# Reshaping an antibody interface against a Vibrio helix-turn-helix protein

The starting design was a 228-residue antibody Fv with no reliably predicted position on its target, a helix-turn-helix domain-containing protein from the Vibrio harveyi group.

Target sequence: MGVDTAIRMGMAKEKLSSSDMAGRCGVVRSTVSRWVNGKTTPSQEQQKEMAEIFRVKYNSFGGVSIRKSKPTYLD

Starting design: VH: EVQLVESGGGLVQPGRSLKLSCLASGSIFEDYAMKWIRQAPGKGLEWVASISGLNDLIYYADTVKGRFTISRDNARNTLYLQMTSLRSEDTALYYCAATDTANPGGEISFWGPGTVVTVSS VL: EIVLTQSPTTMAASPGEKVTLNCLASSSVGYMTWYQQKSGASPKLWIYGTSNLASGVPNRFSGSGSGTSYSLAISSMEAEDVATYYCLHSWNLRTLTFGAGTKLELK

Predicted complex (target, then binder):
Amino acid sequence: MGVDTAIRMGMAKEKLSSSDMAGRCGVVRSTVSRWVNGKTTPSQEQQKEMAEIFRVKYNSFGGVSIRKSKPTYLD
Amino acid sequence: EVQLVESGGGLVQPGRSLKLSCLASGSIFEDYAMKWIRQAPGKGLEWVASISGLNDLIYYADTVKGRFTISRDNARNTLYLQMTSLRSEDTALYYCAATDTANPGGEISFWGPGTVVTVSS
Amino acid sequence: EIVLTQSPTTMAASPGEKVTLNCLASSSVGYMTWYQQKSGASPKLWIYGTSNLASGVPNRFSGSGSGTSYSLAISSMEAEDVATYYCLHSWNLRTLTFGAGTKLELK
């Protein structure tokens, strides 16, 4: 599951609009739109903040199999 | 339904240290992001520091970075603020504040009554 | 960093008057939160998500706004509404700034 899909699912689960997410993340609404459409990727810190908002641990956020694809680390 | 009670305030000289505590009751402490907010006499509210419930995120206001350390002990339902190198401008009523991480607005929903810190020579 | 500017700094209103308090953000935000603080008390959540009244808040209060400009309004001033009102933009972990507050007085 990509980060963009994880963001869309988390927003749907928590019933947060793009406007709500922009406010919570300290960004403009268009930045959230780019994230949810996979055009840009939020920073690691932003992903941790979103994981907190969605009530999941960061290492589960996005469901990325980091050790299979590249040397990016999970907890 | 969540109650927060701060303690540890007092009168101290500049350059000294204090450790504030905030005991939470009435709910699952891990579900809350916790904050310290302060209010100088006759002044407005000022955010000091935040700590996540889950994901090891800690943030400080620029005015306290390097001097204050926020921490929590989830087993004891307690939030801490270790304050060092205290200055007269740190004099304030210090509030413990809680935000439910599931709250869609991200608002501070619960405030303690505060503990007074006075830094005076 | 977002700076919130509240106006007016102090306002007096007679019972029954309409009151409007303003909060201007230095850049666009998605929502605004308001706190009421009476003298000698902790702040209370008053309005969240721009326009939603917190539990126990009288219906004479309302919130509105978008982008950079947000308002708290009282349709008919009452003595119990005397307080300082703070706007705040925050998310889970960061409370970036509070506005400096508007002190609302009777008369």

HC and LC denote the antibody's heavy and light chains, each numbered sequentially. All structures and mutation effects came from computation, not experiment. Each variant was built on and compared with the reference, the best design up to that point.

## Variant 1

Incorporating HC N55->Y and HC A102->Q was predicted to reduce affinity. Both mutations enlarged side chains, in CDR-H2 and CDR-H3 respectively, but neither design docked reliably enough to show a cause.

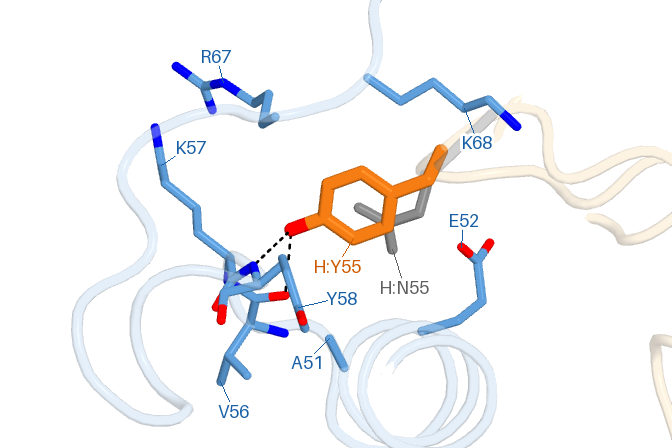
HC N55->Y is shown with the old side chain gray, the new one orange, and target residues including E52, V56 and Y58 blue. Each close-up shows one of several predicted models, with close polar atoms joined by dashes; the description keeps to bonds found in a majority of the models.

## Variant 2

Carrying HC N55->R, the antibody was expected to bind less readily. A small neutral amide became a long cation, but without a dependable pose, no contact could explain the decline.

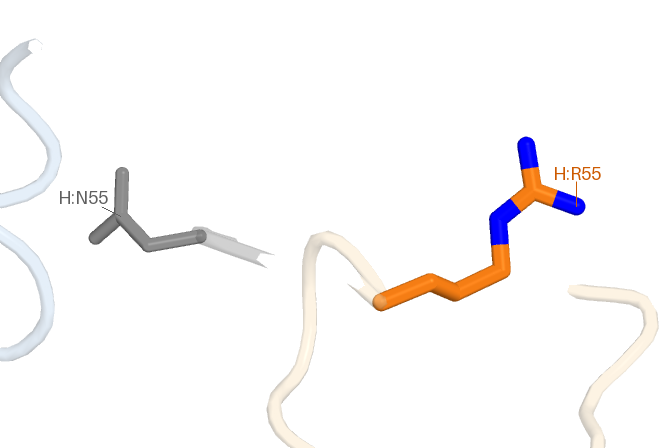
HC N55->R is shown with no target residue near enough to draw.

## Variant 3

When mutated by HC G53->S, the antibody was predicted to bind less strongly. Serine may have restricted a CDR-H2 backbone that needed glycine's freedom, though placement remained uncertain.

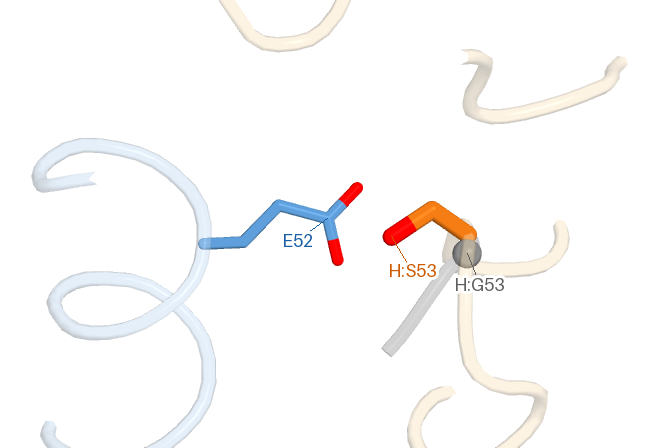
HC G53->S is shown beside target E52.

## Variant 4

For HC A102->P with LC W91->F, predicted affinity was about level. A pose did emerge: LC F91 in CDR-L3 rested against target G26, and HC P102 grazed target R55 and T72. The starting design remained the reference.

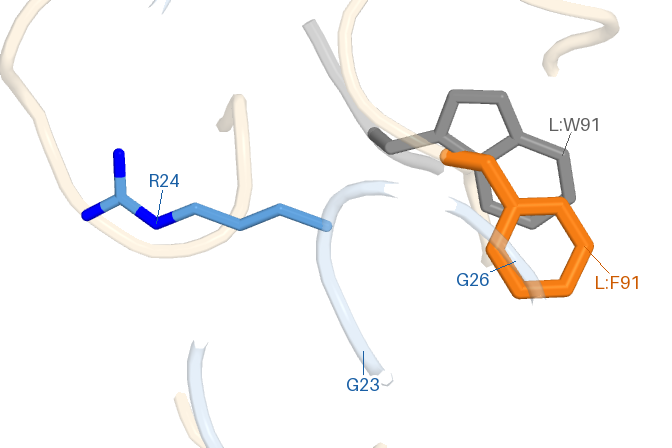
LC W91->F is shown with target G23, R24 and G26.

## Variant 5

Swapped into the reference, HC A102->P and LC L93->I improved modelled binding. Previously unplaced, CDR-L3 now set LC I93 against target E49, E52 and I53, with a main-chain hydrogen bond to the backbone of target R24. HC P102 only brushed target E52.

Branched isoleucine plausibly suited the nonpolar surface formed by target I53 and the glutamates' carbon stems, although neither mutation was tested alone. Both were carried forward.

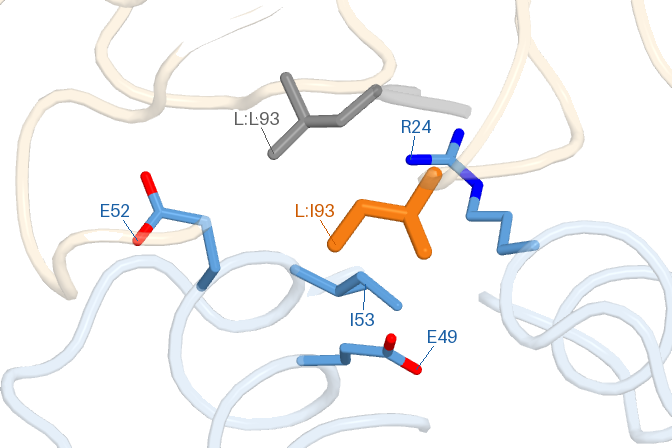
LC L93->I is shown with target R24, E49, E52 and I53.

## Variant 6

Introducing HC N55->M was predicted to reduce affinity sharply. The asparagine had hydrogen-bonded to target E52 through both backbone and side chain, bonded to the backbone of target V56 and Y58, and lain against target K57 and Y58. With methionine, reliable docking disappeared. An amide can both donate and accept hydrogen bonds, which probably suited this target loop as a thioether could not.

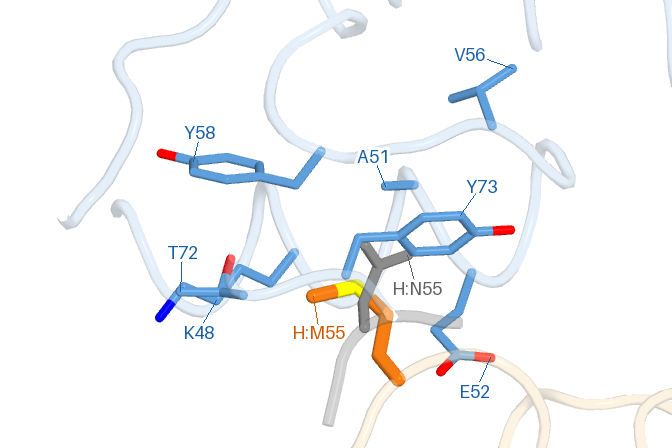
HC N55->M is shown with target residues including E52, V56 and Y58.

## Variant 7

With HC L54->I and LC R94->Y, the antibody was expected to bind less readily. HC L54 had leaned on target R55 and V56, its backbone bonding to target E52. LC R94 had formed a salt bridge with target E49 and a hydrogen bond to the backbone of target C25. The variant could not be placed reliably; losing the charge was a plausible cause, but the pair left this unresolved.

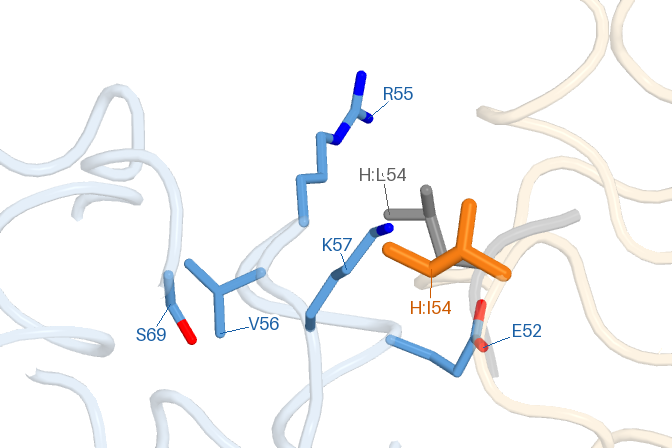
HC L54->I is shown with target residues including E52, R55 and V56.

## Variant 8

Once given HC P104->N and LC R94->Q, the antibody was predicted to bind less strongly. HC P104 had rested on target E52, while LC R94 had linked target C25 and E49. The pose became uncertain, perhaps because neutral glutamine could not form the salt bridge, or because removing proline loosened CDR-H3.

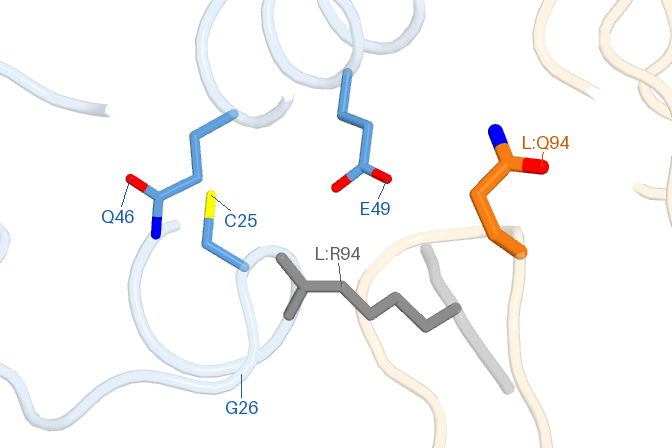
LC R94->Q is shown with target C25, G26, Q46 and E49.

## Variant 9

For LC R94->Y alone, predicted affinity fell steeply. No dependable pose replaced the one in which arginine reached target E49 and the C25 backbone, suggesting that this site needed a long, positively charged hydrogen-bond donor. The mutation could therefore account for the milder decline in variant 7 without implicating HC L54->I.

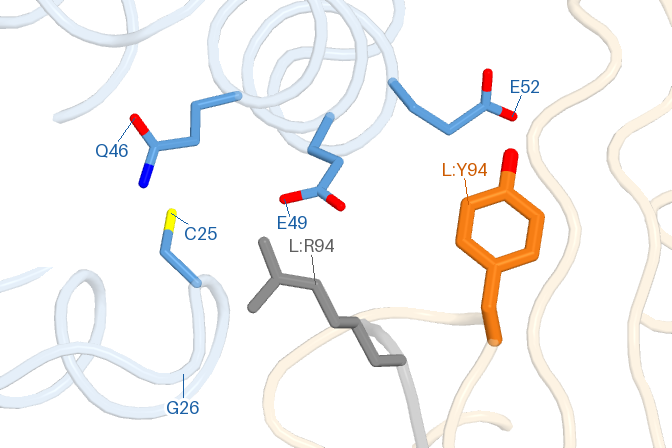
LC R94->Y is shown with target residues including C25, Q46 and E49.

## Variant 10

Placed in the reference, HC Y59->L and LC Y31->W impaired modelled binding. HC Y59 had hydrogen-bonded to target E49, whereas LC Y31 in CDR-L1 had scarcely reached target R24. Docking became unreliable. Leucine's lack of a hydroxyl offered one explanation, though tryptophan's bulk may also have mattered.

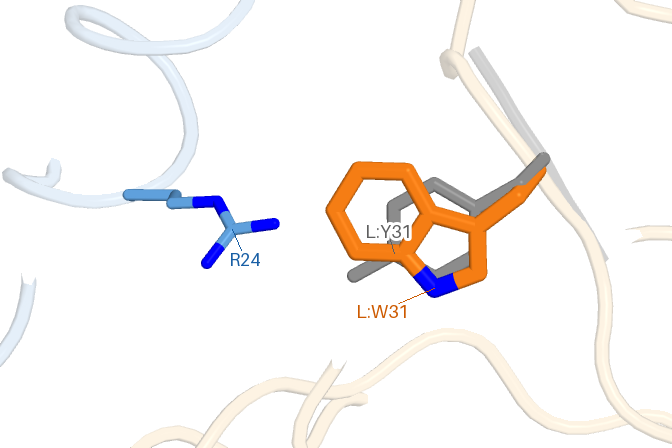
LC Y31->W is shown beside target R24.

## Variant 11

Incorporating HC P104->K and LC G30->R was predicted to boost affinity. The pose shifted, and LC R30 formed a salt bridge with target D20, where glycine had made no lasting contact. HC K104 gave up proline's packing against target E52 and found no steady partner.

Pairing CDR-L1 with an acidic helix residue seemed the likelier benefit, but the two effects were not separated. Both mutations entered the reference.

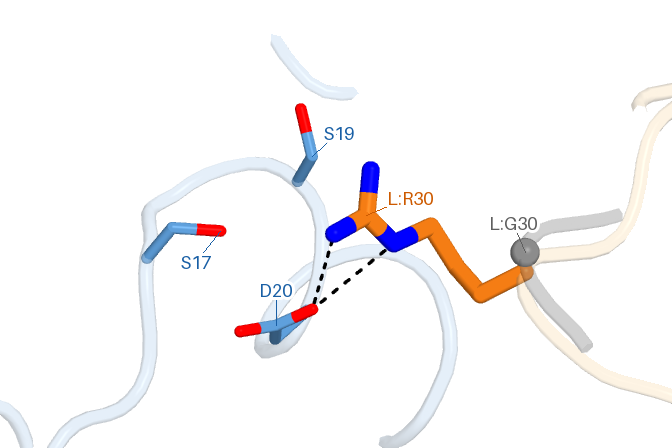
LC G30->R is shown with target S17, S19 and D20.

## Variant 12

Bearing HC N55->Y and LC I93->R, the antibody was expected to bind far less readily. HC N55 had bonded to target E52, V56 and Y58, while LC I93 had held the backbone of target R24 and nestled against target E49, E52 and I53. The variant had no trustworthy pose. Either larger side chain could have disrupted a close fit, despite the acidic partners available to arginine.

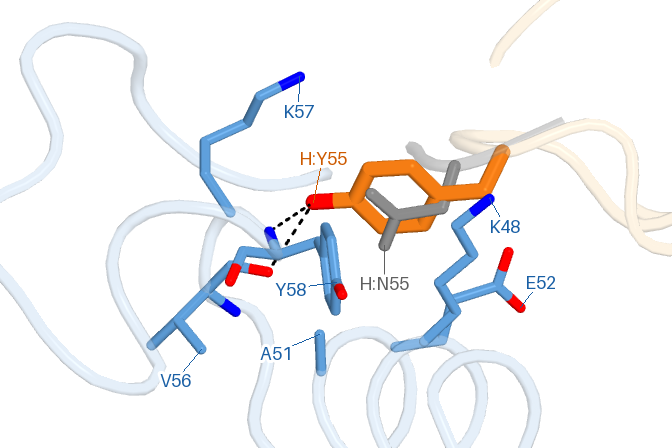
HC N55->Y is shown with target residues including E52, V56, K57 and Y58.

## Variant 13

When mutated by HC Y59->I, the antibody was predicted to bind much less strongly. Tyrosine had both pressed against target E49 and hydrogen-bonded to it. Isoleucine left the complex poorly defined, plausibly because it lacked the reach and the hydroxyl to engage that carboxylate.

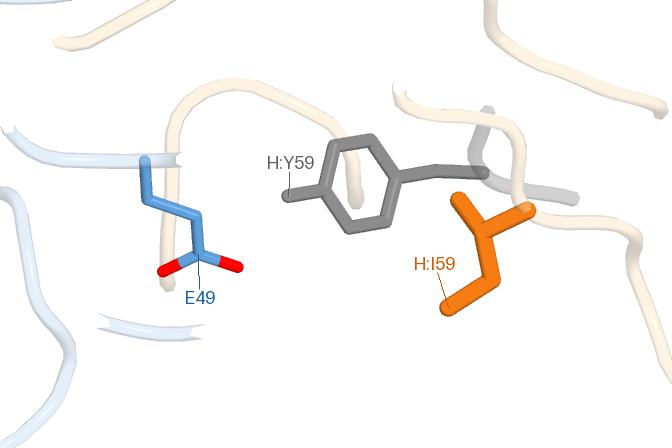
HC Y59->I is shown beside target E49.

## Variant 14

For HC Y59->T, predicted affinity went down. Threonine retained a hydroxyl but made no stable target contact, suggesting it was too short to reach target E49.

The pose also moved. LC R30 left target D20 and approached the like-charged target R29, HC L57 lost its packing against target E52, and LC R94 lost its bond to target C25. New contacts from HC G53 and HC N55 to target E52 apparently did not compensate.

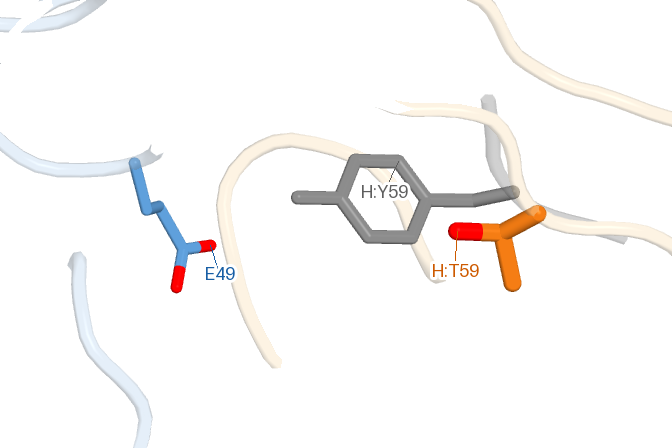
HC Y59->T is shown beside target E49.

## Variant 15

Swapped into the reference, HC L54->Y greatly improved modelled binding. Leucine had been resting only on target R55. Tyrosine lay against target E52 and R55, and its backbone hydrogen-bonded to target E52 and K57. Elsewhere, the HC G53 backbone gained a bond to target E52, and LC Y31 gained packing and a hydrogen bond with target D20.

The broad ring may have fitted those long target side chains better, helping seat both antibody chains. The mutation was kept.

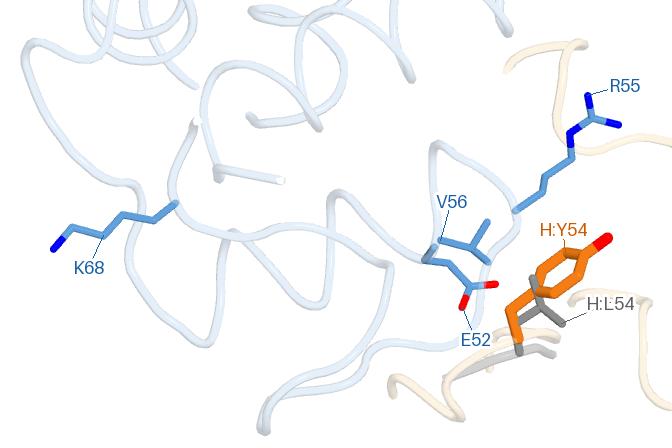
HC L54->Y is shown with target E52, R55, V56 and K68.

## Variant 16

Incorporating HC D56->G was predicted to raise affinity. Both residues only skimmed target E52, and HC N55 lost packing against target K48 and Y58, so the contacts did not explain the gain. Glycine may have relieved charge repulsion near target E52 or eased the CDR-H2 turn. This variant became the reference.

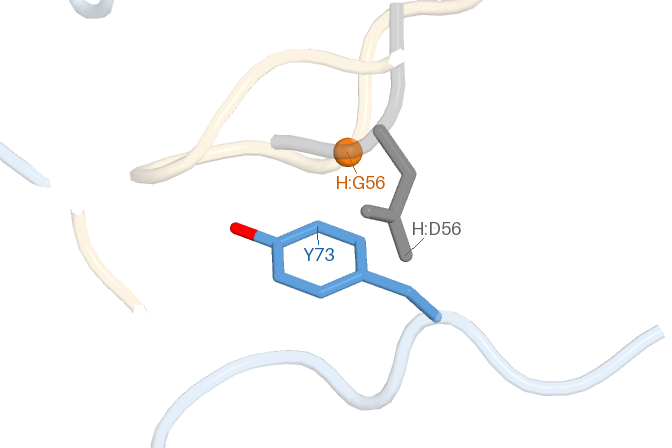
HC D56->G is shown with target Y73.

## The resulting design

Variant 16 was the best overall, with a confidently modelled interface and far better predicted binding than the start. It carried HC L54->Y, HC D56->G, HC A102->P, HC P104->K, LC G30->R and LC L93->I.

Final design: VH: EVQLVESGGGLVQPGRSLKLSCLASGSIFEDYAMKWIRQAPGKGLEWVASISGYNGLIYYADTVKGRFTISRDNARNTLYLQMTSLRSEDTALYYCAATDTPNKGGEISFWGPGTVVTVSS VL: EIVLTQSPTTMAASPGEKVTLNCLASSSVRYMTWYQQKSGASPKLWIYGTSNLASGVPNRFSGSGSGTSYSLAISSMEAEDVATYYCLHSWNIRTLTFGAGTKLELK

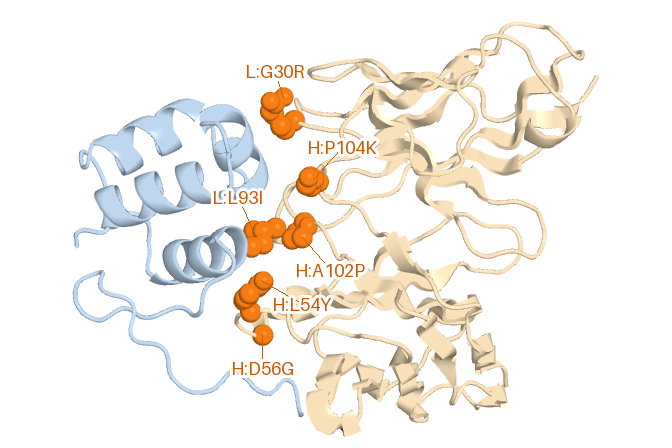
The whole complex is shown with the target pale blue, the antibody pale orange and the side chains changed from the start as orange spheres.

## What the predictions favored

The predictions favored a CDR-H2 gathered around target E52, with hydrogen bonds from HC S52, G53, Y54 and N55 and packing from HC L57. Single mutations supported an aromatic ring at HC 54, a compact amide at HC 55, glycine over aspartate at HC 56, and tyrosine at HC 59 to reach target E49. In CDR-H3, HC N103, never varied, added hydrogen bonds to target E14, R24 and the I53 backbone.

On the light chain, the models favored arginine at LC 94 opposite target E49. Paired mutations gave less direct support to a branched hydrophobe at LC 93 and a cation at LC 30 facing target D20. LC Y31 also engaged target D20, while LC W91 covered target L16, D20, G23 and R24.

The predictions argued against longer or bulkier side chains at HC 55, shorter ones at HC 59, and neutral replacements at LC 94, probably because each position needed the appropriate polar group at the appropriate reach.